# Side-chain changes in a nanobody against oligoendopeptidase F

The target, oligoendopeptidase F from a Saprospiraceae bacterium (possibly a single domain): MTDKAKVYLSDLHFEHNQWLSELKFWDEEINSFTKRLEEVVERYNDNEIRAKIEHFQNRFLLNHQAINKQIKEVNKHEKILARYAEHHMSTLENTPVHDHASLRELMQVQRAMYAELKSEYYSFLTKNI

The starting binder, a 116-residue nanobody: EVQLVESGGGLVQAGGSLRLFCAASGFTLSDYYVAWLRQAPGKRREWVALIRSASLIIYADSVKDRFTISRDNAKNTVSLQMNSLKPEDTAIYFCARIDLAFNFLWGQGTQVTVSS

A model of the two together, with the target as the first chain:
């Protein structure tokens, strides 16, 4: 059977940095998609197409808010890790480990949500723009 | 009024099964991501399962192959079938609705107790 492994501060820090890189990249993509839609919306007179564009604009705004919330949560955990480092601790107790695992699961959720939104957006562009 | 109500909790022996239900009123569940989370005594809430559609379901590693999340759109419910229950599954189980901005609407929770 597996032994319970120690949880090292450096391993959590590494994963946090990876998540921040992902989130910042998604933020840049959302901004780009939003600007593209602002440029395109003026070209269409069809109410159905304009309604679909407005629908995507709203979804991008909401997803941007979710990305920003998650960035803030990861940074809160980085502050906790910094406090452990100040006290020369290299291993962590159950609470920080559980909080990190909860963040990892939330990252999986957000990744799936964003991928679905992006796929729908590209399909919309291909079919209508 | 917009709310979620969990049911189906109770006491069960280790190795047994329970089915939890989450019923929504005032909105359509299929428009949202829906999750089950749980909170054991003295611990923070942890993710159990999430459903968007039949093709987008996520499970926590600790419950994979034992728990199954599903949605009944006609009844506007989400359920969690829990098999091969262990004492460490003892917790209050919460249903949550999640929108695209990561705003949560929580149910009141239902207690699950697994005796050895």
């Amino acid at each position: 059977m597996t032994d319970k492994a120690k949880v090292y501060l450096s391993d959590l820090h590494f994963e946090h940095n990876q998540w921040l890189s992902e989130l910042k990249f998604w933020d840049e993509e959302i901004n780009s998609f939003t600007k593209r839609l602002e440029e395109v919306v003026e070209r269409y007179n069809d109410n159905e197409i304009r309604a679909k564009i407005e629908h995507f604009q709203n979804r991008f705004l909401l997803n941007h808010q979710a990305i920003n919330k998650q960035i803030k949560e990861v940074n809160k955990h980085e502050k906790i890790l910094a406090r452990y480092a100040e006290h020369h601790m290299s291993t962590l107790e159950n609470t920080p480990v559980h909080d990190h695992a909860s963040l990892r699961e939330l990252m999986q959720v957000q990744r799936a949500m964003y991928a679905e939104l992006k796929s729908e957006y590209y399909s919309f562009l291909t079919k209508n723009i | 009024e917009v709310q979620l109500v969990e049911s189906g909790g109770g006491l069960v022996q280790a190795g047994g099964s329970l089915r939890l239900f989450c019923a929504a009123s005032g909105f359509t569940l299929s428009d949202y991501y829906v999750a089950w989370l749980r909170q054991a005594p003295g611990k923070r809430r942890e993710w159990v399962a999430l459903i968007r559609s039949a093709s987008l379901i996520i499970y926590a590693d600790s419950v994979k192959d034992r728990f199954t999340i599903s949605r009944d759109n006609a009844k506007n419910t989400v359920s969690l079938q829990m098999n091969s229950l262990k004492p460490e599954d003892t917790a209050i189980y919460f249903c949550a609705r999640i929108d695209l901005a990561f705003n949560f609407l929580w149910g009141q929770g239902t207690q699950v107790t697994v005796s050895s």

The site was helical, with a hydrophobic patch (target L62, A66, L106, V109, A112 and M113) bordered by charged residues (target R59, K69, E105, E116 and E120). Numbering runs sequentially along each chain and follows no antibody scheme. All structures and binding effects here were computed, not measured. Each trial mutated the baseline, meaning the best design so far.

## Trial 1: Y33L

Binder Y33, in CDR1, lay against target M113 and hydrogen-bonded to E116. With Y33L, the binder likely ranked below the baseline. No reliable pose emerged, but leucine cannot supply that hydrogen bond, a plausible cost.

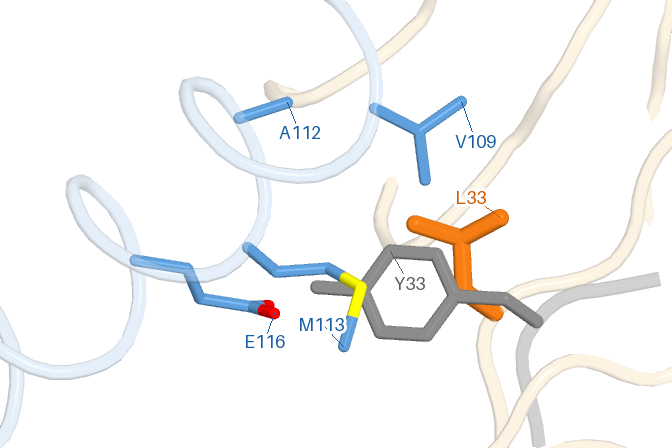
Y33L near target M113 and E116, with the old side chain gray, the new one orange and target residues blue. These views use one predicted model apiece and draw its polar contacts as dashes; the text counts only contacts that most of the models share.

## Trial 2: Y33R

Arginine replaced the same tyrosine beside target M113 and E116. By the model's reckoning, the variant was a weaker binder than the baseline. Its placement was uncertain; a possible pairing with E116 apparently did not make up for the ring.

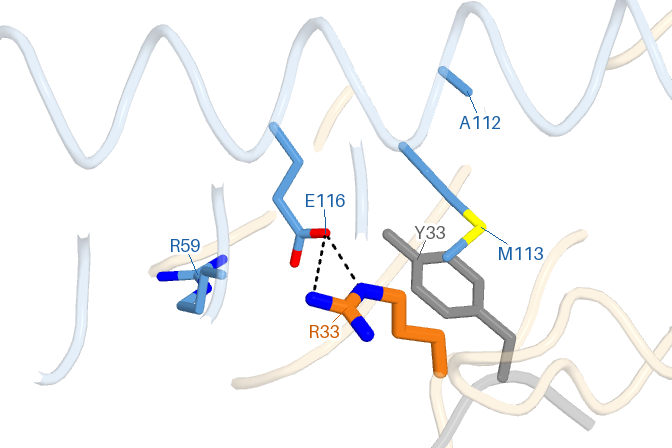
Y33R with target R59, M113 and E116.

## Trial 3: Y33M/L50E

This pair changed binder Y33 together with CDR2 L50, which rested on target V109. It left the predicted hold looser than the baseline's, with no dependable pose. The lost hydroxyl or a charge beside valine could each have been responsible.

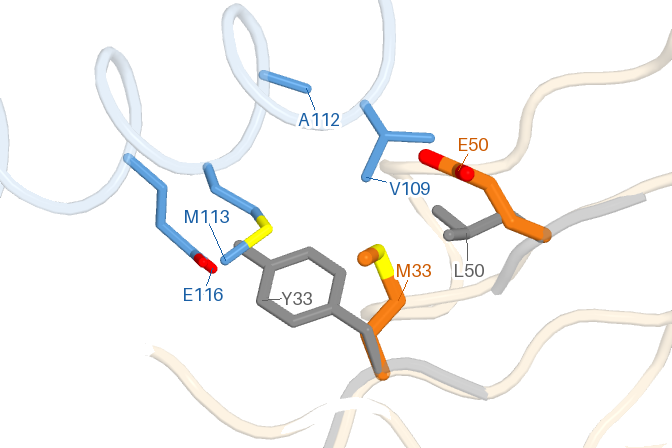
Y33M/L50E laid onto the baseline pose, with target V109, M113 and E116.

## Trial 4: N103H

Binder N103, in CDR3, hydrogen-bonded to target K69. In terms of predicted binding, N103H was a step backward. The complex was poorly defined, though the bulkier ring may have met the lysine less easily than the amide did.

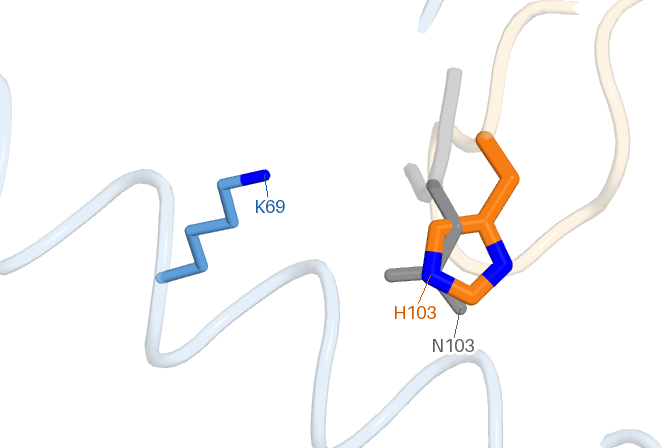
N103H beside target K69.

## Trial 5: L100S

Binder L100, in CDR3, touched target R59, L62 and M113. Binding was modelled for L100S, and the mutation hurt it. No convincing pose resulted; small, polar serine probably left this surface uncovered.

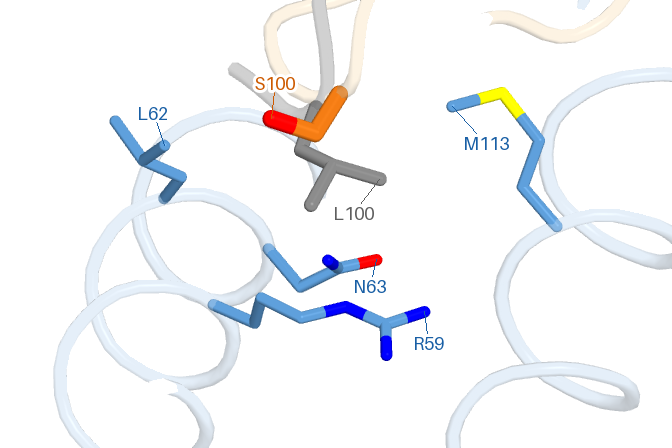
L100S with target R59, L62 and M113.

## Trial 6: D99W

Binder D99, in CDR3, only grazed target M113. With D99W, the binder likely fell below the baseline. It could not be placed reliably, and so faint an original contact did not explain the loss.

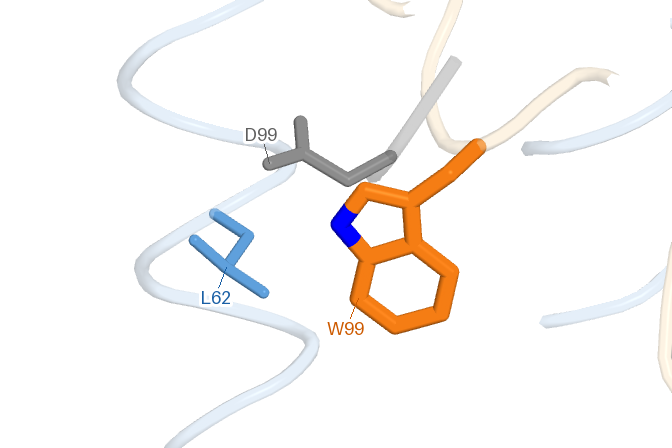
D99W near target L62.

## Trial 7: D99I

The same marginal aspartate became isoleucine, a smaller hydrophobe than tryptophan. The model rated this variant weaker than the baseline and found no trustworthy pose. The two results suggested that aspartate might support the loop's shape.

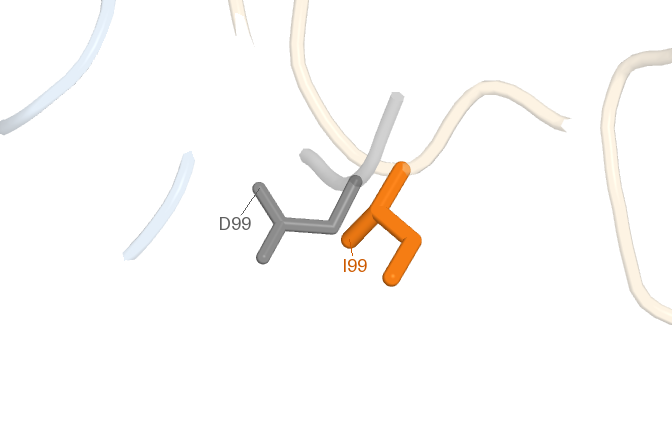
D99I, with no target residue close enough to draw.

## Trial 8: L50Q

Glutamine replaced binder L50 against target V109. L50Q loosened the predicted hold and left the pose unresolved. Like glutamate earlier, it offered a polar end to a valine, which probably favored a nonpolar partner.

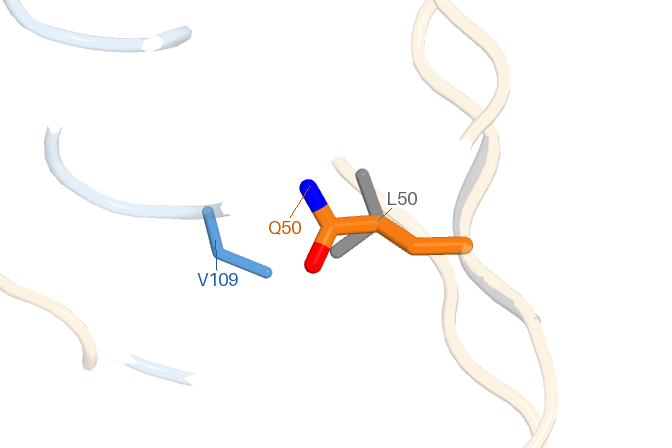
L50Q laid onto the baseline pose, with target V109.

## Trial 9: F102M/F104P

In CDR3, binder F102 contacted target A66, L106, V109, Q110 and M113, while binder F104 brushed L106. For predicted binding, F102M/F104P was a setback, and no clear pose emerged. Proline might have distorted the loop, but this trial could not separate the mutations.

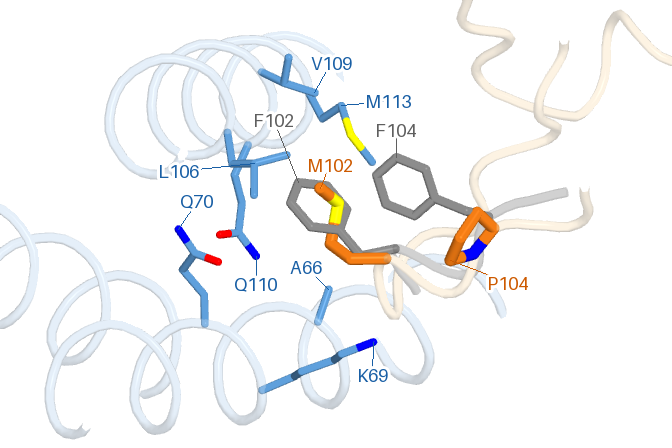
F102M/F104P with target A66, L106, V109 and M113.

## Trial 10: Y33S/F102M

This pair replaced the binder's tyrosine at target M113 and E116 and its phenylalanine in the hydrophobic patch. When binding was modelled, the pair neither helped nor hurt appreciably, and the baseline stayed. Binder S33 scarcely reached M113, while M102 lay against target A66, V109 and M113. Tyrosine was thus not indispensable, at least alongside M102.

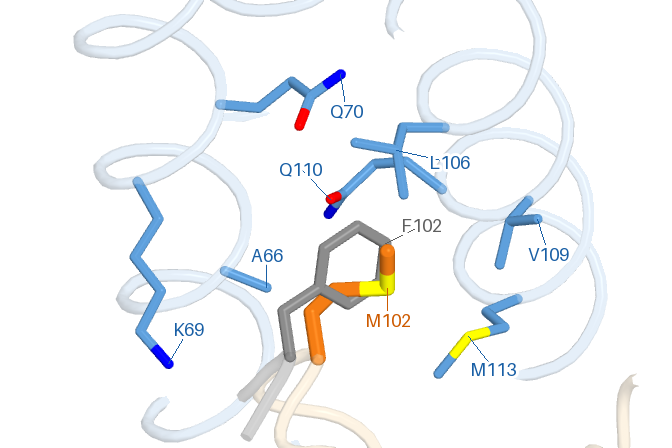
F102M from this pair, with target A66, V109 and M113.

## Trial 11: A101S

Binder A101, in CDR3, touched target L62 and hydrogen-bonded through its backbone to K69. With A101S, the binder likely ranked beneath the baseline. The pose was uncertain; the added hydroxyl may have been unwelcome beside leucine.

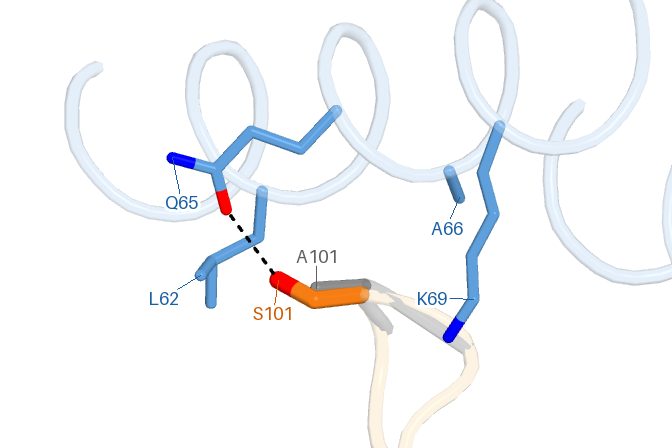
A101S with target L62 and K69.

## Trial 12: F102M

Methionine alone now replaced binder F102 amid target A66, L106, V109, Q110 and M113. By the model's reckoning, this was a stronger binder, and it became the baseline.

M102 kept all those partners except Q110. Binder Y33 gained packing against target A112 and hydrogen bonds to the backbone of A112 and M113, while framework W47 lost its backbone bond to target E105. The flexible side chain perhaps let the surfaces settle together better than a rigid ring did. By inference, F104P and Y33S had each offset this benefit in the earlier pairs.

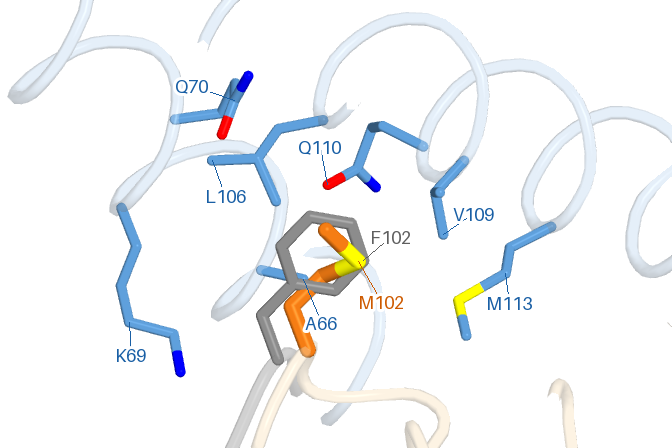
F102M with target A66, L106, V109, Q110 and M113.

## Trial 13: Y33R

Arginine was retried with M102 present, where binder Y33 engaged target A112, M113 and E116. Y33R left the predicted hold far looser than the baseline's. No reliable pose formed; the tyrosine's added bonds may have made it costlier to replace.

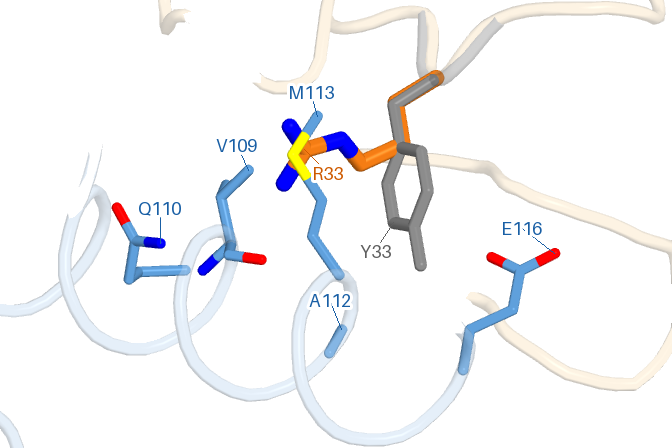
Y33R laid onto the baseline pose, with target A112, M113 and E116.

## Trial 14: I98V

Binder I98, in CDR3, rested against target M113. In terms of predicted binding, I98V was a step down from the baseline. Its placement was unclear, but valine, one carbon smaller, may have fallen short of the methionine.

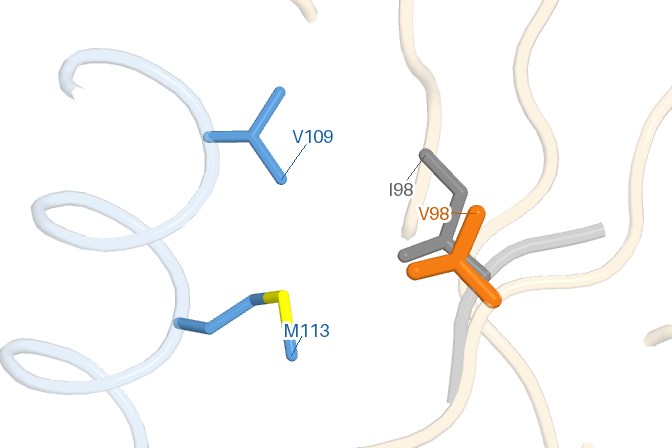
I98V with target V109 and M113.

## Trial 15: L100V

In this baseline, binder L100 lay against target R59 and L62. Binding was computed for L100V, which hurt it severely and gave no credible pose. Valine is still nonpolar, so this and the serine result suggested that leucine's reach mattered.

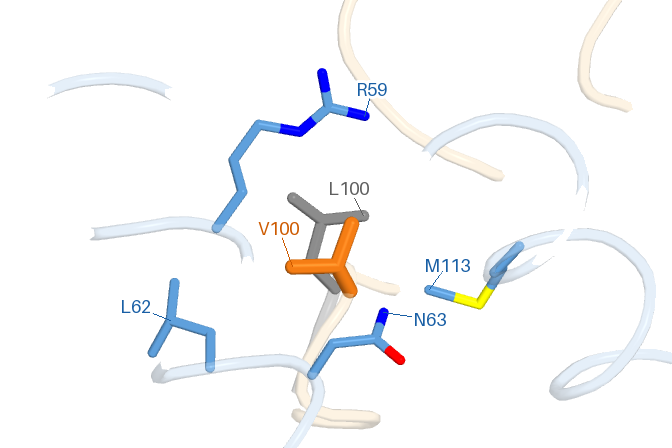
L100V with target R59 and L62.

## Trial 16: A54I/S55G

Binder A54 and S55, in CDR2, had no lasting target contacts. With A54I/S55G, the binder likely ranked above the baseline, and both mutations were carried forward.

Neither new residue steadily touched the target. Elsewhere, binder R44, in the framework, gained packing against target A101 and a salt bridge to E105, and binder L56 met target E116. Binder Y33 lost its A112 contacts and its bond to the M113 backbone. A reshaped CDR2 might have shifted the fit, but neither mutation could be credited alone.

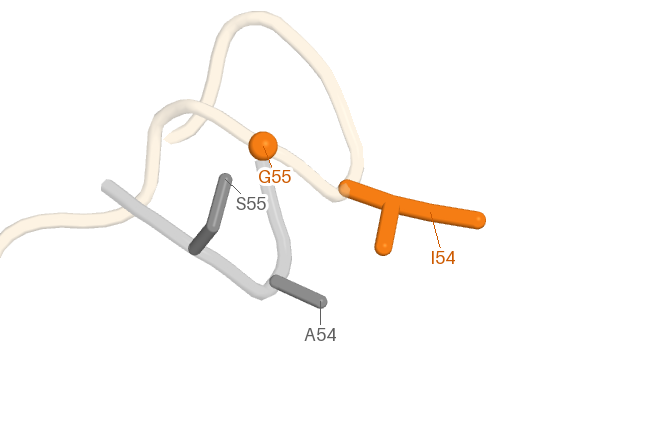
A54I/S55G, with no target residue close enough to draw.

## Trial 17: I98V

Binder I98 still touched target M113 when valine was retried in the new baseline. The model judged the variant a far weaker binder and again found no dependable pose. The repeated loss suggested that this contact needed isoleucine's extra length.

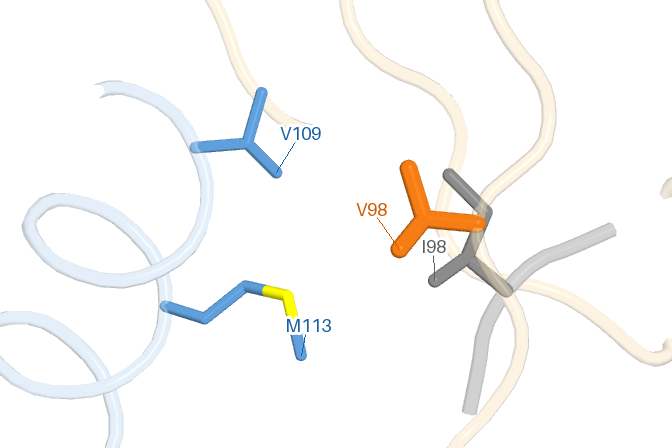
I98V in the new baseline, with target V109 and M113.

## Trial 18: R52G

Binder R52, in CDR2, packed against and salt-bridged to target E116, but also lay near the positive charge of target R59. R52G left the predicted hold far tighter, and the variant became the baseline.

G52 made no steady contact. Binder I54 now lay against target E116 and E120, and binder L56 moved its packing from E116 to M113. Removing the arginine probably relieved repulsion and made room for the loop's hydrophobic residues, outweighing the lost salt bridge.

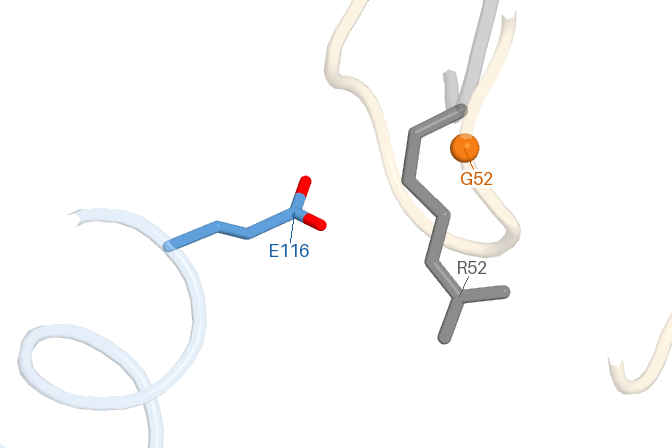
R52G with target E116.

## The final design

The best design carried R52G/A54I/S55G/F102M and was predicted, with a confidently modelled interface, to bind far better than the start.

Its sequence: EVQLVESGGGLVQAGGSLRLFCAASGFTLSDYYVAWLRQAPGKRREWVALIGSIGLIIYADSVKDRFTISRDNAKNTVSLQMNSLKPEDTAIYFCARIDLAMNFLWGQGTQVTVSS

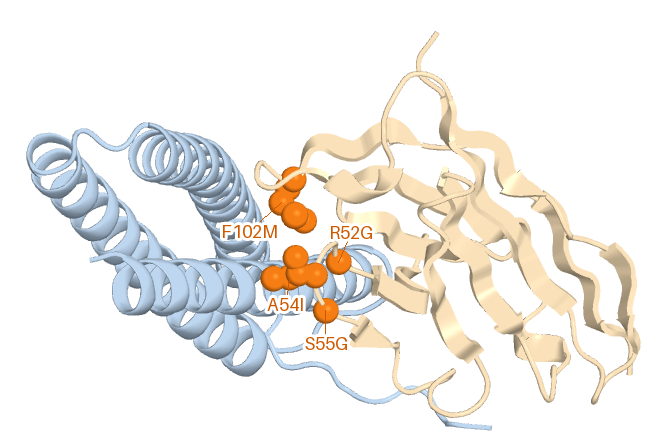
The final complex, with the target pale blue, the binder pale orange and side chains that differ from the start as orange spheres.

## What the target wants from a binder

The predictions favored nonpolar side chains of the right reach around the target's hydrophobic patch. In the binder's CDR3, this meant methionine at 102 against target A66, Q110 and M113, isoleucine at 98, leucine at 100 against target R59 and L62, and alanine at 101. Binder W47 covered target L106 and V109, and L56 and I58 covered A112, although these binder positions were never varied.

At the rim, the favored design paired binder Y33 with target E116, N103 with K69, and R44 with E105. In CDR2, the predictions preferred glycine at 52 to an arginine near target R59, in a loop with I54 and G55 where the isoleucine reached target E116 and E120.

They disfavored shorter side chains at binder 98 and 100, polar ones at 50 and 101, hydrophobes at 99, leucine or arginine at 33, histidine at 103 and probably proline at 104.